# Fitting a nanobody to a UspA domain

How can one binder suit a surface that mixes greasy side chains, charged groups and exposed loop backbone? That is the problem posed by this site on a UspA domain-containing protein from Alicyclobacillus. Nobody has measured binding here: every structure and outcome is a computed prediction.

Target: MERIVVAVDGSETRKLVSMVNTLMDRFEEAELIAIYVSPAETLRFGNVPEHYEQALVERLREHVTHTLWHRLGNRVQFYNERGHPVHTICRAAVKLGANLIVIGSHTQGAVDRMLLGSTSQGVVHRSEIPVLVVKES

Starting nanobody: QVQLVESGGGLVQPGGSLRLSCAASRSLLSIFSMGWYRQAPGKERESVASHFIGLPAYYADSVKGRFTISRDNAKNTVYLQMNSLKPEDTAVYYCTTGIGIFGGLSWGQGTQVTVSS

Computed backbone of the complex, before any changes:
């Protein structure tokens, strides 16, 4: 295990972070790459200025490296690309030479029938790389 | 699976005010962002307001000057103060965390806001 990719958006749970830490402790030579995909189309907040979006991505990078996985030091890197979340996560993971994609279940709403959120479900279906889904409930 | 709990909705006359609350579960390690979305029947979900660590709050154009988002970091709770309410503000209001690649919708049931004479 040389490279683990984790998909992030700032909503990471203790379970997700703990699972990644366990993997990184077991695979001591592995590197972690946290992937954030910026939406390709209109920003979810409508007319958000480009400089605000850039600052937002930078704050997420700092959150990943200084809050979520500070203990990993230089073994954690942040990768950002604009695009469709599912396609971009799967393609970037291959490009980055990942052996594993780690993703939260990210279920939506109060309806208990969904086991996975739409992005997580799409990554599971489309990935050429093994996917570890961390259930968050 | 519920990590966010919305409250504070209700029925109010045009021009009235409501304050919504969104409390984050302790299962979240650290809250990078919290925000509000709304969805009226038969319409697409729209973002209303967001609070991000280290950045100014963001507001949709349709609510600027009327709505104010604030955060109580000690309680991991975000508030949406809604003033000068209009019938067009009628919707189910959801809070969310993260910056949206995982769907961006509320982790709970939402809270109904109805603005009607």
């Amino acid at each position: 295990m040389e490279r683990i990719v984790v998909a992030v958006d700032g909503s990471e749970t203790r379970k997700l972070v703990s699972m990644v830490n366990t993997l990184m402790d077991r695979f001591e030579e592995a590197e972690l790459i946290a992937i954030y995909v910026s939406p390709a189309e209109t920003l979810r907040f409508g007319n958000v200025p480009e400089h605000y979006e850039q600052a937002l991505v930078e704050r997420l990078r700092e959150h990943v490296t200084h809050t979520l996985w500070h203990r990993l030091g230089n073994r954690v890197q942040f990768y950002n690309e604009r695009g469709h979340p599912v396609h971009t996560i799967c393609r970037a993971a291959v490009k980055l030479g990942a052996n594993l994609i780690v993703i939260g279940s990210h279920t939506q709403g109060a309806v208990d029938r969904m086991l996975l959120g739409s992005t997580s479900q799409g990554v599971v279906h489309r990935s050429e790389i093994p996917v570890l889904v961390v259930k968050e409930s | 699976q519920v990590q966010l709990v919305e409250s504070g909705g209700g029925l109010v006359q045009p021009g009235g005010s409501l304050r919504l609350s969104c409390a984050a579960s302790r299962s979240l390690l650290s809250i990078f962002s919290m925000g509000w979305y709304r969805q009226a029947p038969g319409k697409e979900r729209e973002s209303v307001a967001s609070h991000f660590i280290g950045l100014p709050a963001y507001y949709a154009d349709s609510v600027k000057g009327r709505f104010t988002i604030s955060r109580d970091n000690a309680k991991n709770t975000v508030y949406l103060q809604m003033n000068s309410l209009k019938p067009e503000d009628t919707a189910v209001y959801y809070c969310t965390t993260g910056i949206g690649i995982f769907g961006g919708l509320s982790w709970g049931q939402g809270t109904q806001v109805t603005v009607s004479s």

Numbering is sequential along each chain, without an antibody scheme. Every replacement is in the binder, and each step is compared with the parent sequence, the best design so far.

## F52->R and P56->R

Can CDR2 take two arginines? F52 rests against the target's helical Y52 and L56, while P56 makes a backbone hydrogen bond to target Y52.

The variant scores far below the parent sequence and is dropped. No reliable pose emerges. Charge probably suits this hydrophobic patch poorly, though either replacement could be responsible.

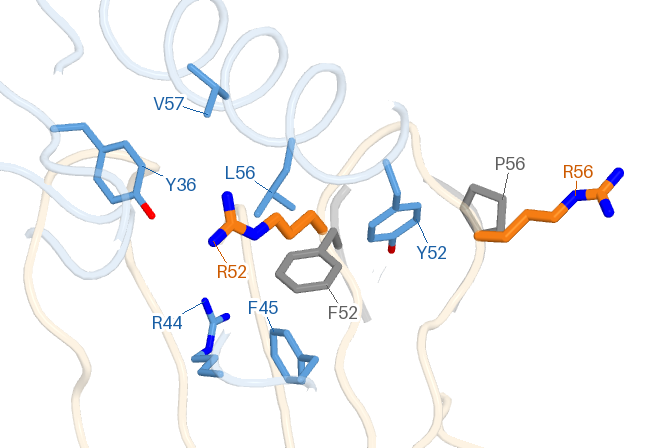
F52->R and P56->R laid onto the earlier pose near target Y52 and L56, with old side chains gray, new ones orange and target residues blue. These views use one predicted model apiece and draw its polar contacts as dashes; the text follows the consensus of the predictions, so the two can differ.

## R26->Y and I99->L

What follows from an aromatic in CDR1 and a rebranched side chain in CDR3? R26 hydrogen-bonds through its backbone to target R14. I99 pairs backbones with target D9 and touches target D9, Y36 and L56.

Predicted affinity rises, and this becomes the parent sequence. Both hydrogen bonds persist, L99 loses target L56, and binder G54 gains a backbone bond to target R59. Removing a positive charge near target R14 may help, but neither replacement is tested alone.

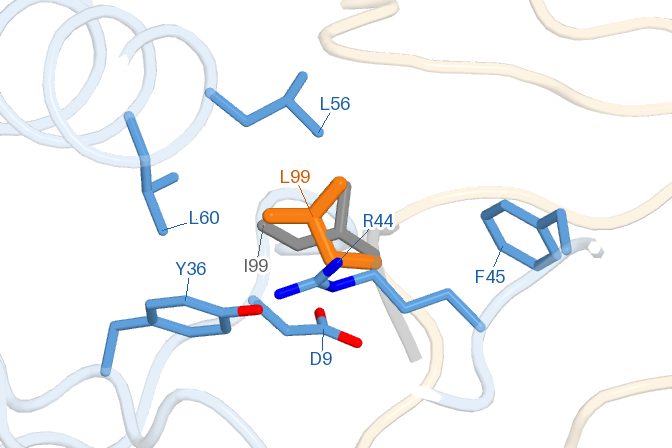
I99->L near target D9, Y36 and L56.

## S30->H and F32->E

How does CDR1 respond to a histidine and an acid? S30 grazes target H63 and T67, and F32 lies against target G10, R59, L60 and H63.

The pair is computed to be highly unfavorable and is discarded. The pose is uncertain. Glutamate plausibly cannot replace the ring's broad contact, even with target R59 nearby, but H30 may contribute too.

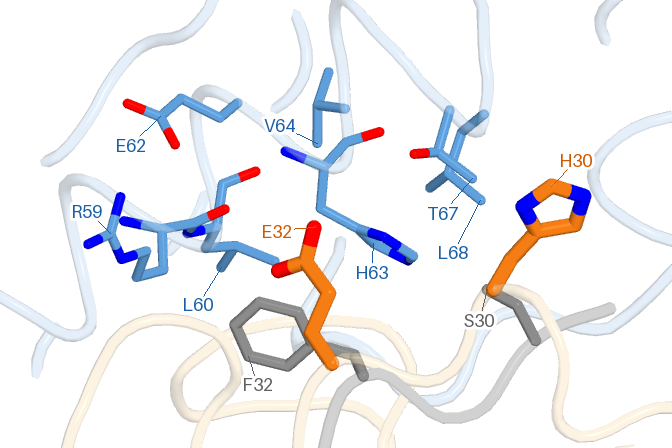
S30->H and F32->E laid onto the earlier pose near target R59, L60, H63 and T67.

## Y58->T and T97->F

What if CDR2 gives up a ring and CDR3 acquires one? Y58 hydrogen-bonds to the backbone of target N47 and touches target N47 and P49. T97 brushes target G10 and S11.

The result is inferior by the score, so the parent sequence stays. T58 touches target Y52 but loses the hydrogen bond, while F97 only skims target S11. The lost bond is a likely cost, although the replacements are not separated.

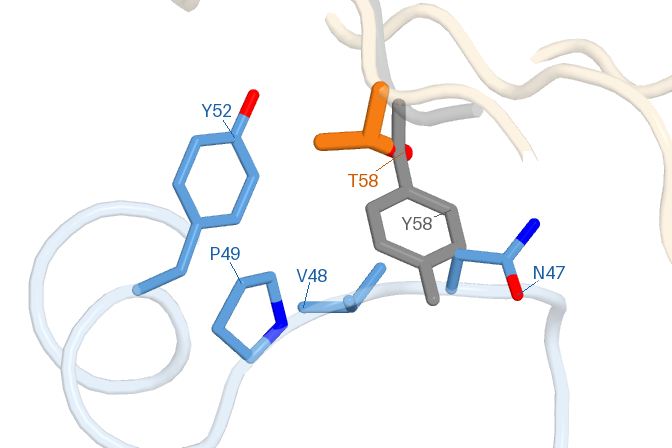
Y58->T near target N47, V48, P49 and Y52.

## S27->R

Does a long, basic side chain suit this CDR1 position? S27 shares a backbone hydrogen bond with target R14.

This replacement is predicted to be harmful and is not kept. R27 loses the bond and scarcely meets target R14, perhaps because the positive charges repel.

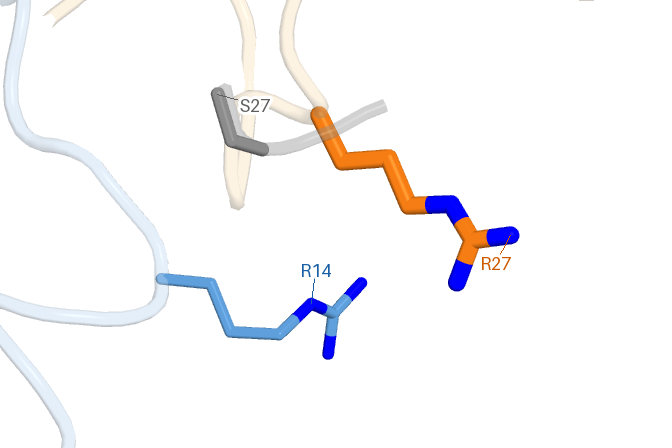
S27->R beside target R14.

## L99->T

Can a smaller, polar residue serve in CDR3? L99 pairs backbones with target D9 and sits against target D9 and Y36.

Predicted affinity falls, and leucine stays. T99 keeps the backbone bond and the Y36 contact but stops packing against D9. Binder Y26, S27 and G54 also lose hydrogen bonds. A larger hydrophobic side chain probably seats the loop better.

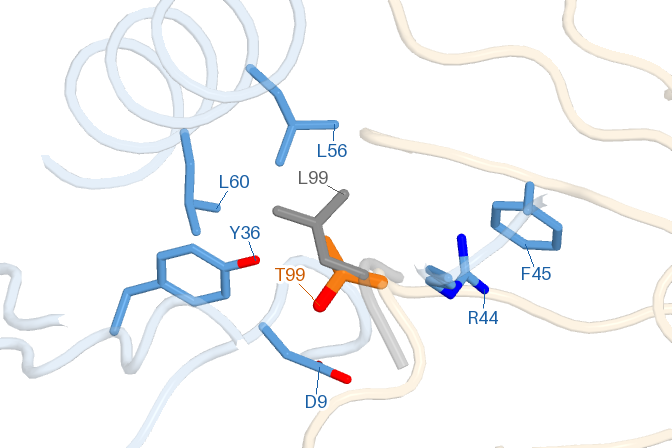
L99->T near target D9 and Y36.

## S27->D

What does a short acid do in place of S27, whose backbone bonds to that of target R14?

It scores far above the parent sequence and takes its place. The pose shifts, and D27 lies against target R14 in a salt bridge. Binder S30 gains hydrogen bonds to the backbone of target E12 and R14, and binder Y26 trades its R14 bond for contact with target T13. Binder L29 leaves target R14 and V17. Charge pairing likely drives this rearrangement, consistent with arginine's poorer result here.

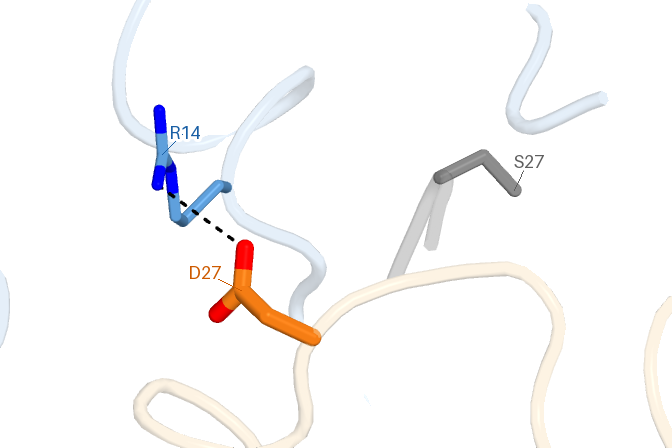
S27->D beside target R14, with the old binder laid onto the new pose.

## F32->L and F52->L

Can leucines stand in for two rings? F32 pairs backbones with target G10 and covers target G10, L56, R59, L60 and H63. F52 touches target Y52 and L56.

The variant is far inferior by the score and is set aside. In a shifted pose, L32 loses target L56 and H63, and L52 loses target Y52. Leucine seems too small to span these surfaces, though the blame cannot be divided.

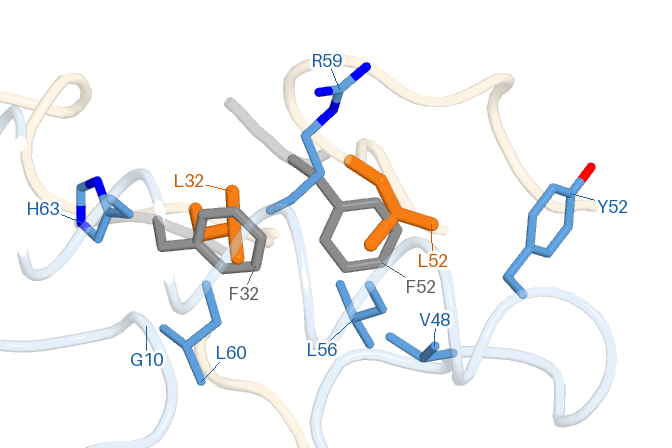
F32->L and F52->L near target Y52, L56, R59, L60 and H63.

## Y58->R

Can arginine do this tyrosine's job? Y58 now touches target V48 and still bonds to the backbone of target N47.

Predicted affinity falls sharply, so tyrosine remains. R58 touches target V48 and Y52 but lacks the hydrogen bond, and binder S30 loses its bonds to target E12 and R14. Threonine also lacked the N47 bond, suggesting that tyrosine's rigid reach matters.

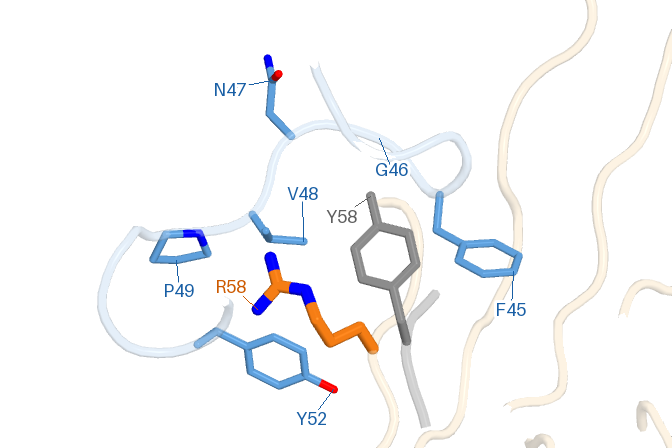
Y58->R near target N47, V48 and Y52.

## D27->E and S50->K

What about a longer acid in CDR1 and a lysine in CDR2? D27 forms the salt bridge with target R14, while S50 has no lasting target contact.

Together they are computed to be strongly unfavorable, and neither is retained. The pose moves, E27 exchanges the salt bridge for a backbone bond to target R14, and K50 bonds to the backbone of target F45. The acid's length may matter, or lysine may displace the binder.

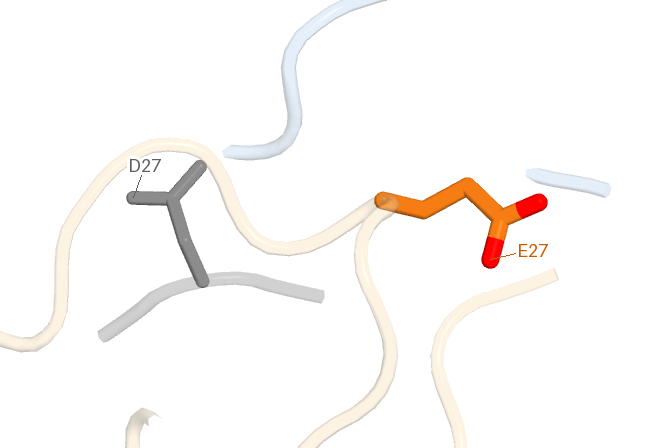
D27->E with the old binder laid onto the new pose and no target residue close enough to draw.

## I31->F and T96->Y

Is there room for two more aromatics? I31 in CDR1 nestles against target S11 and T13, and T96 in CDR3 grazes target Q108.

This design scores far below the parent sequence and is dropped. Neither ring finds a steady contact, the pose shifts, and binder D27 no longer packs against target R14. Added bulk at either position may be the cause.

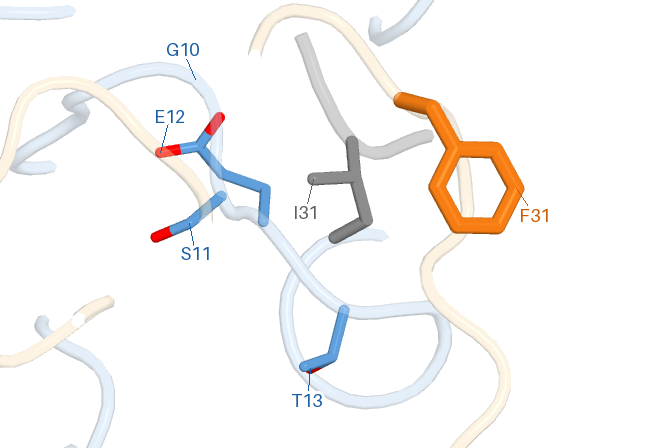
I31->F near target S11 and T13.

## G100->D

How does an acid fare in CDR3? G100 makes a backbone hydrogen bond to target D9.

The replacement is predicted to be very harmful and is rejected. D100 loses the bond and the pose shifts. Binder I101 loses its bond to target T119, and binder F102 leaves target A7. Repulsion from target D9, lost glycine flexibility, or both could explain this.

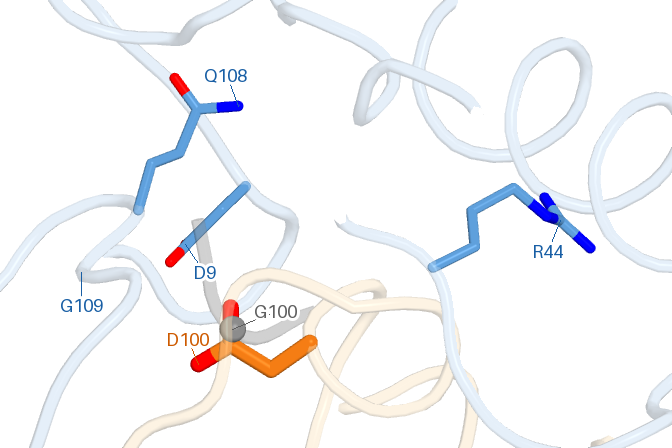
G100->D near target D9, R44 and Q108.

## G54->N

Can CDR2 carry an amide at G54, which now only brushes target R59?

Predicted affinity falls steeply, and glycine stays. N54 likewise just brushes R59, so local contacts do not explain the result. The pose shifts and binder S30 loses its bonds to target E12, R14 and H63, possibly because the loop changes shape.

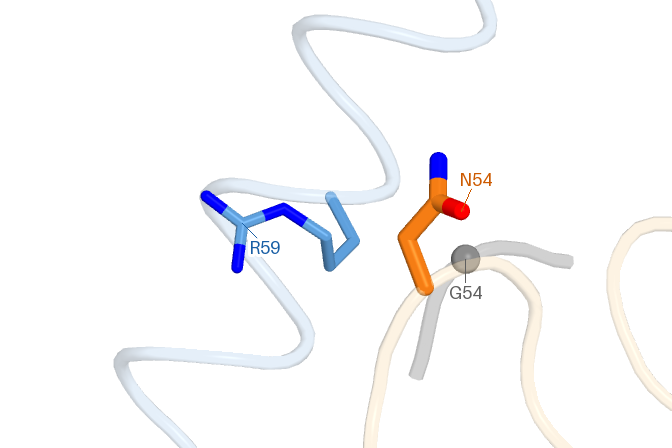
G54->N beside target R59.

## G98->T

What does a small, branched side chain do in CDR3? G98 lightly touches target D9, G10 and S11.

The variant is markedly inferior by the score and is not kept. T98 has no stable contact, and in the shifted pose binder Y26 and S30 lose contacts around target E12 to R14. Glycine probably permits a close approach that threonine obstructs.

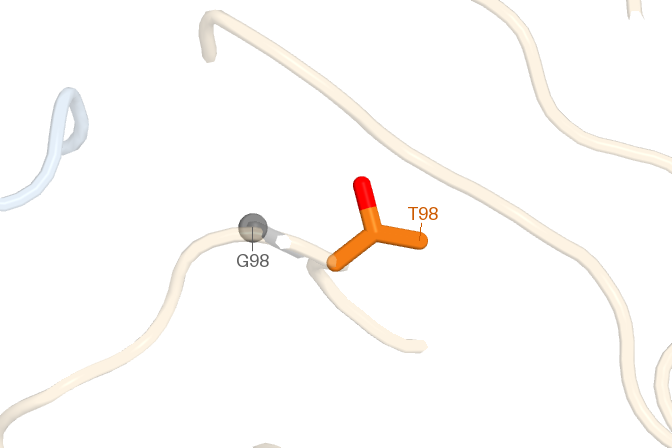
G98->T with the old binder laid onto the new pose and no target residue close enough to draw.

## F32->K

Can lysine's long chain replace F32, which bonds to target G10 and spans target L56, R59, L60 and H63?

It is computed to be highly unfavorable, and phenylalanine remains. No dependable pose is found. Lysine probably covers the patch poorly and may repel target R59. The glutamate and leucine variants also fit a preference for the ring.

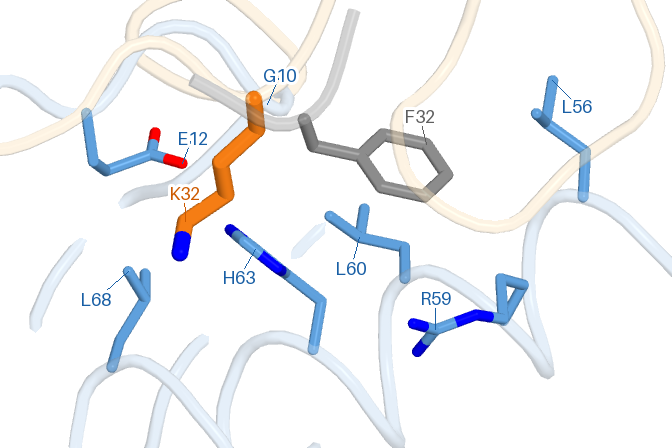
F32->K laid onto the earlier pose near target G10, L56, R59, L60 and H63.

## What this target wants

The best design carries R26->Y, S27->D and I99->L. It scores far above the start, with a confidently predicted interface.

Final nanobody: QVQLVESGGGLVQPGGSLRLSCAASYDLLSIFSMGWYRQAPGKERESVASHFIGLPAYYADSVKGRFTISRDNAKNTVYLQMNSLKPEDTAVYYCTTGLGIFGGLSWGQGTQVTVSS

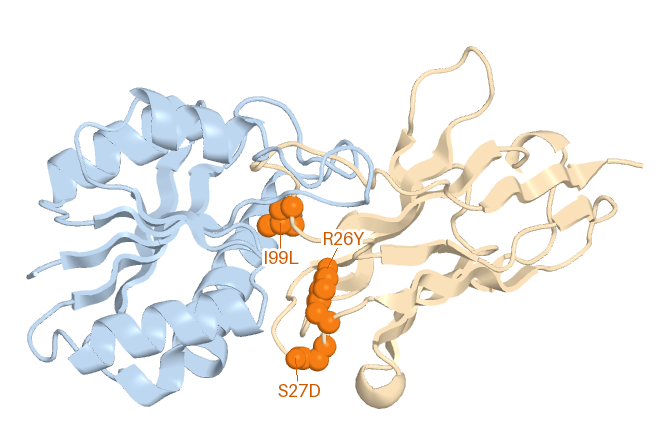
The final complex, with the target pale blue, the binder pale orange and side chains that differ from the start as orange spheres.

The predictions favor a short acid at binder position 27, facing target R14, with binder S30 hydrogen-bonding alongside. They favor aromatics at binder positions 32 and 52 against the target helix from Y52 to H63, and tyrosine at binder 58 to reach the backbone of target N47.

In CDR3, they favor a hydrophobic residue such as leucine at 99, against target D9 and Y36. Binder I101 and F102 make broad hydrophobic contacts, including target V37 and I103 respectively, though neither is varied.

The predictions also favor keeping the binder's glycines at 54, 98 and 100. They argue against positive charge near target R14, charged substitutes for the interface aromatics and, less certainly, extra bulk at binder positions 31 and 96.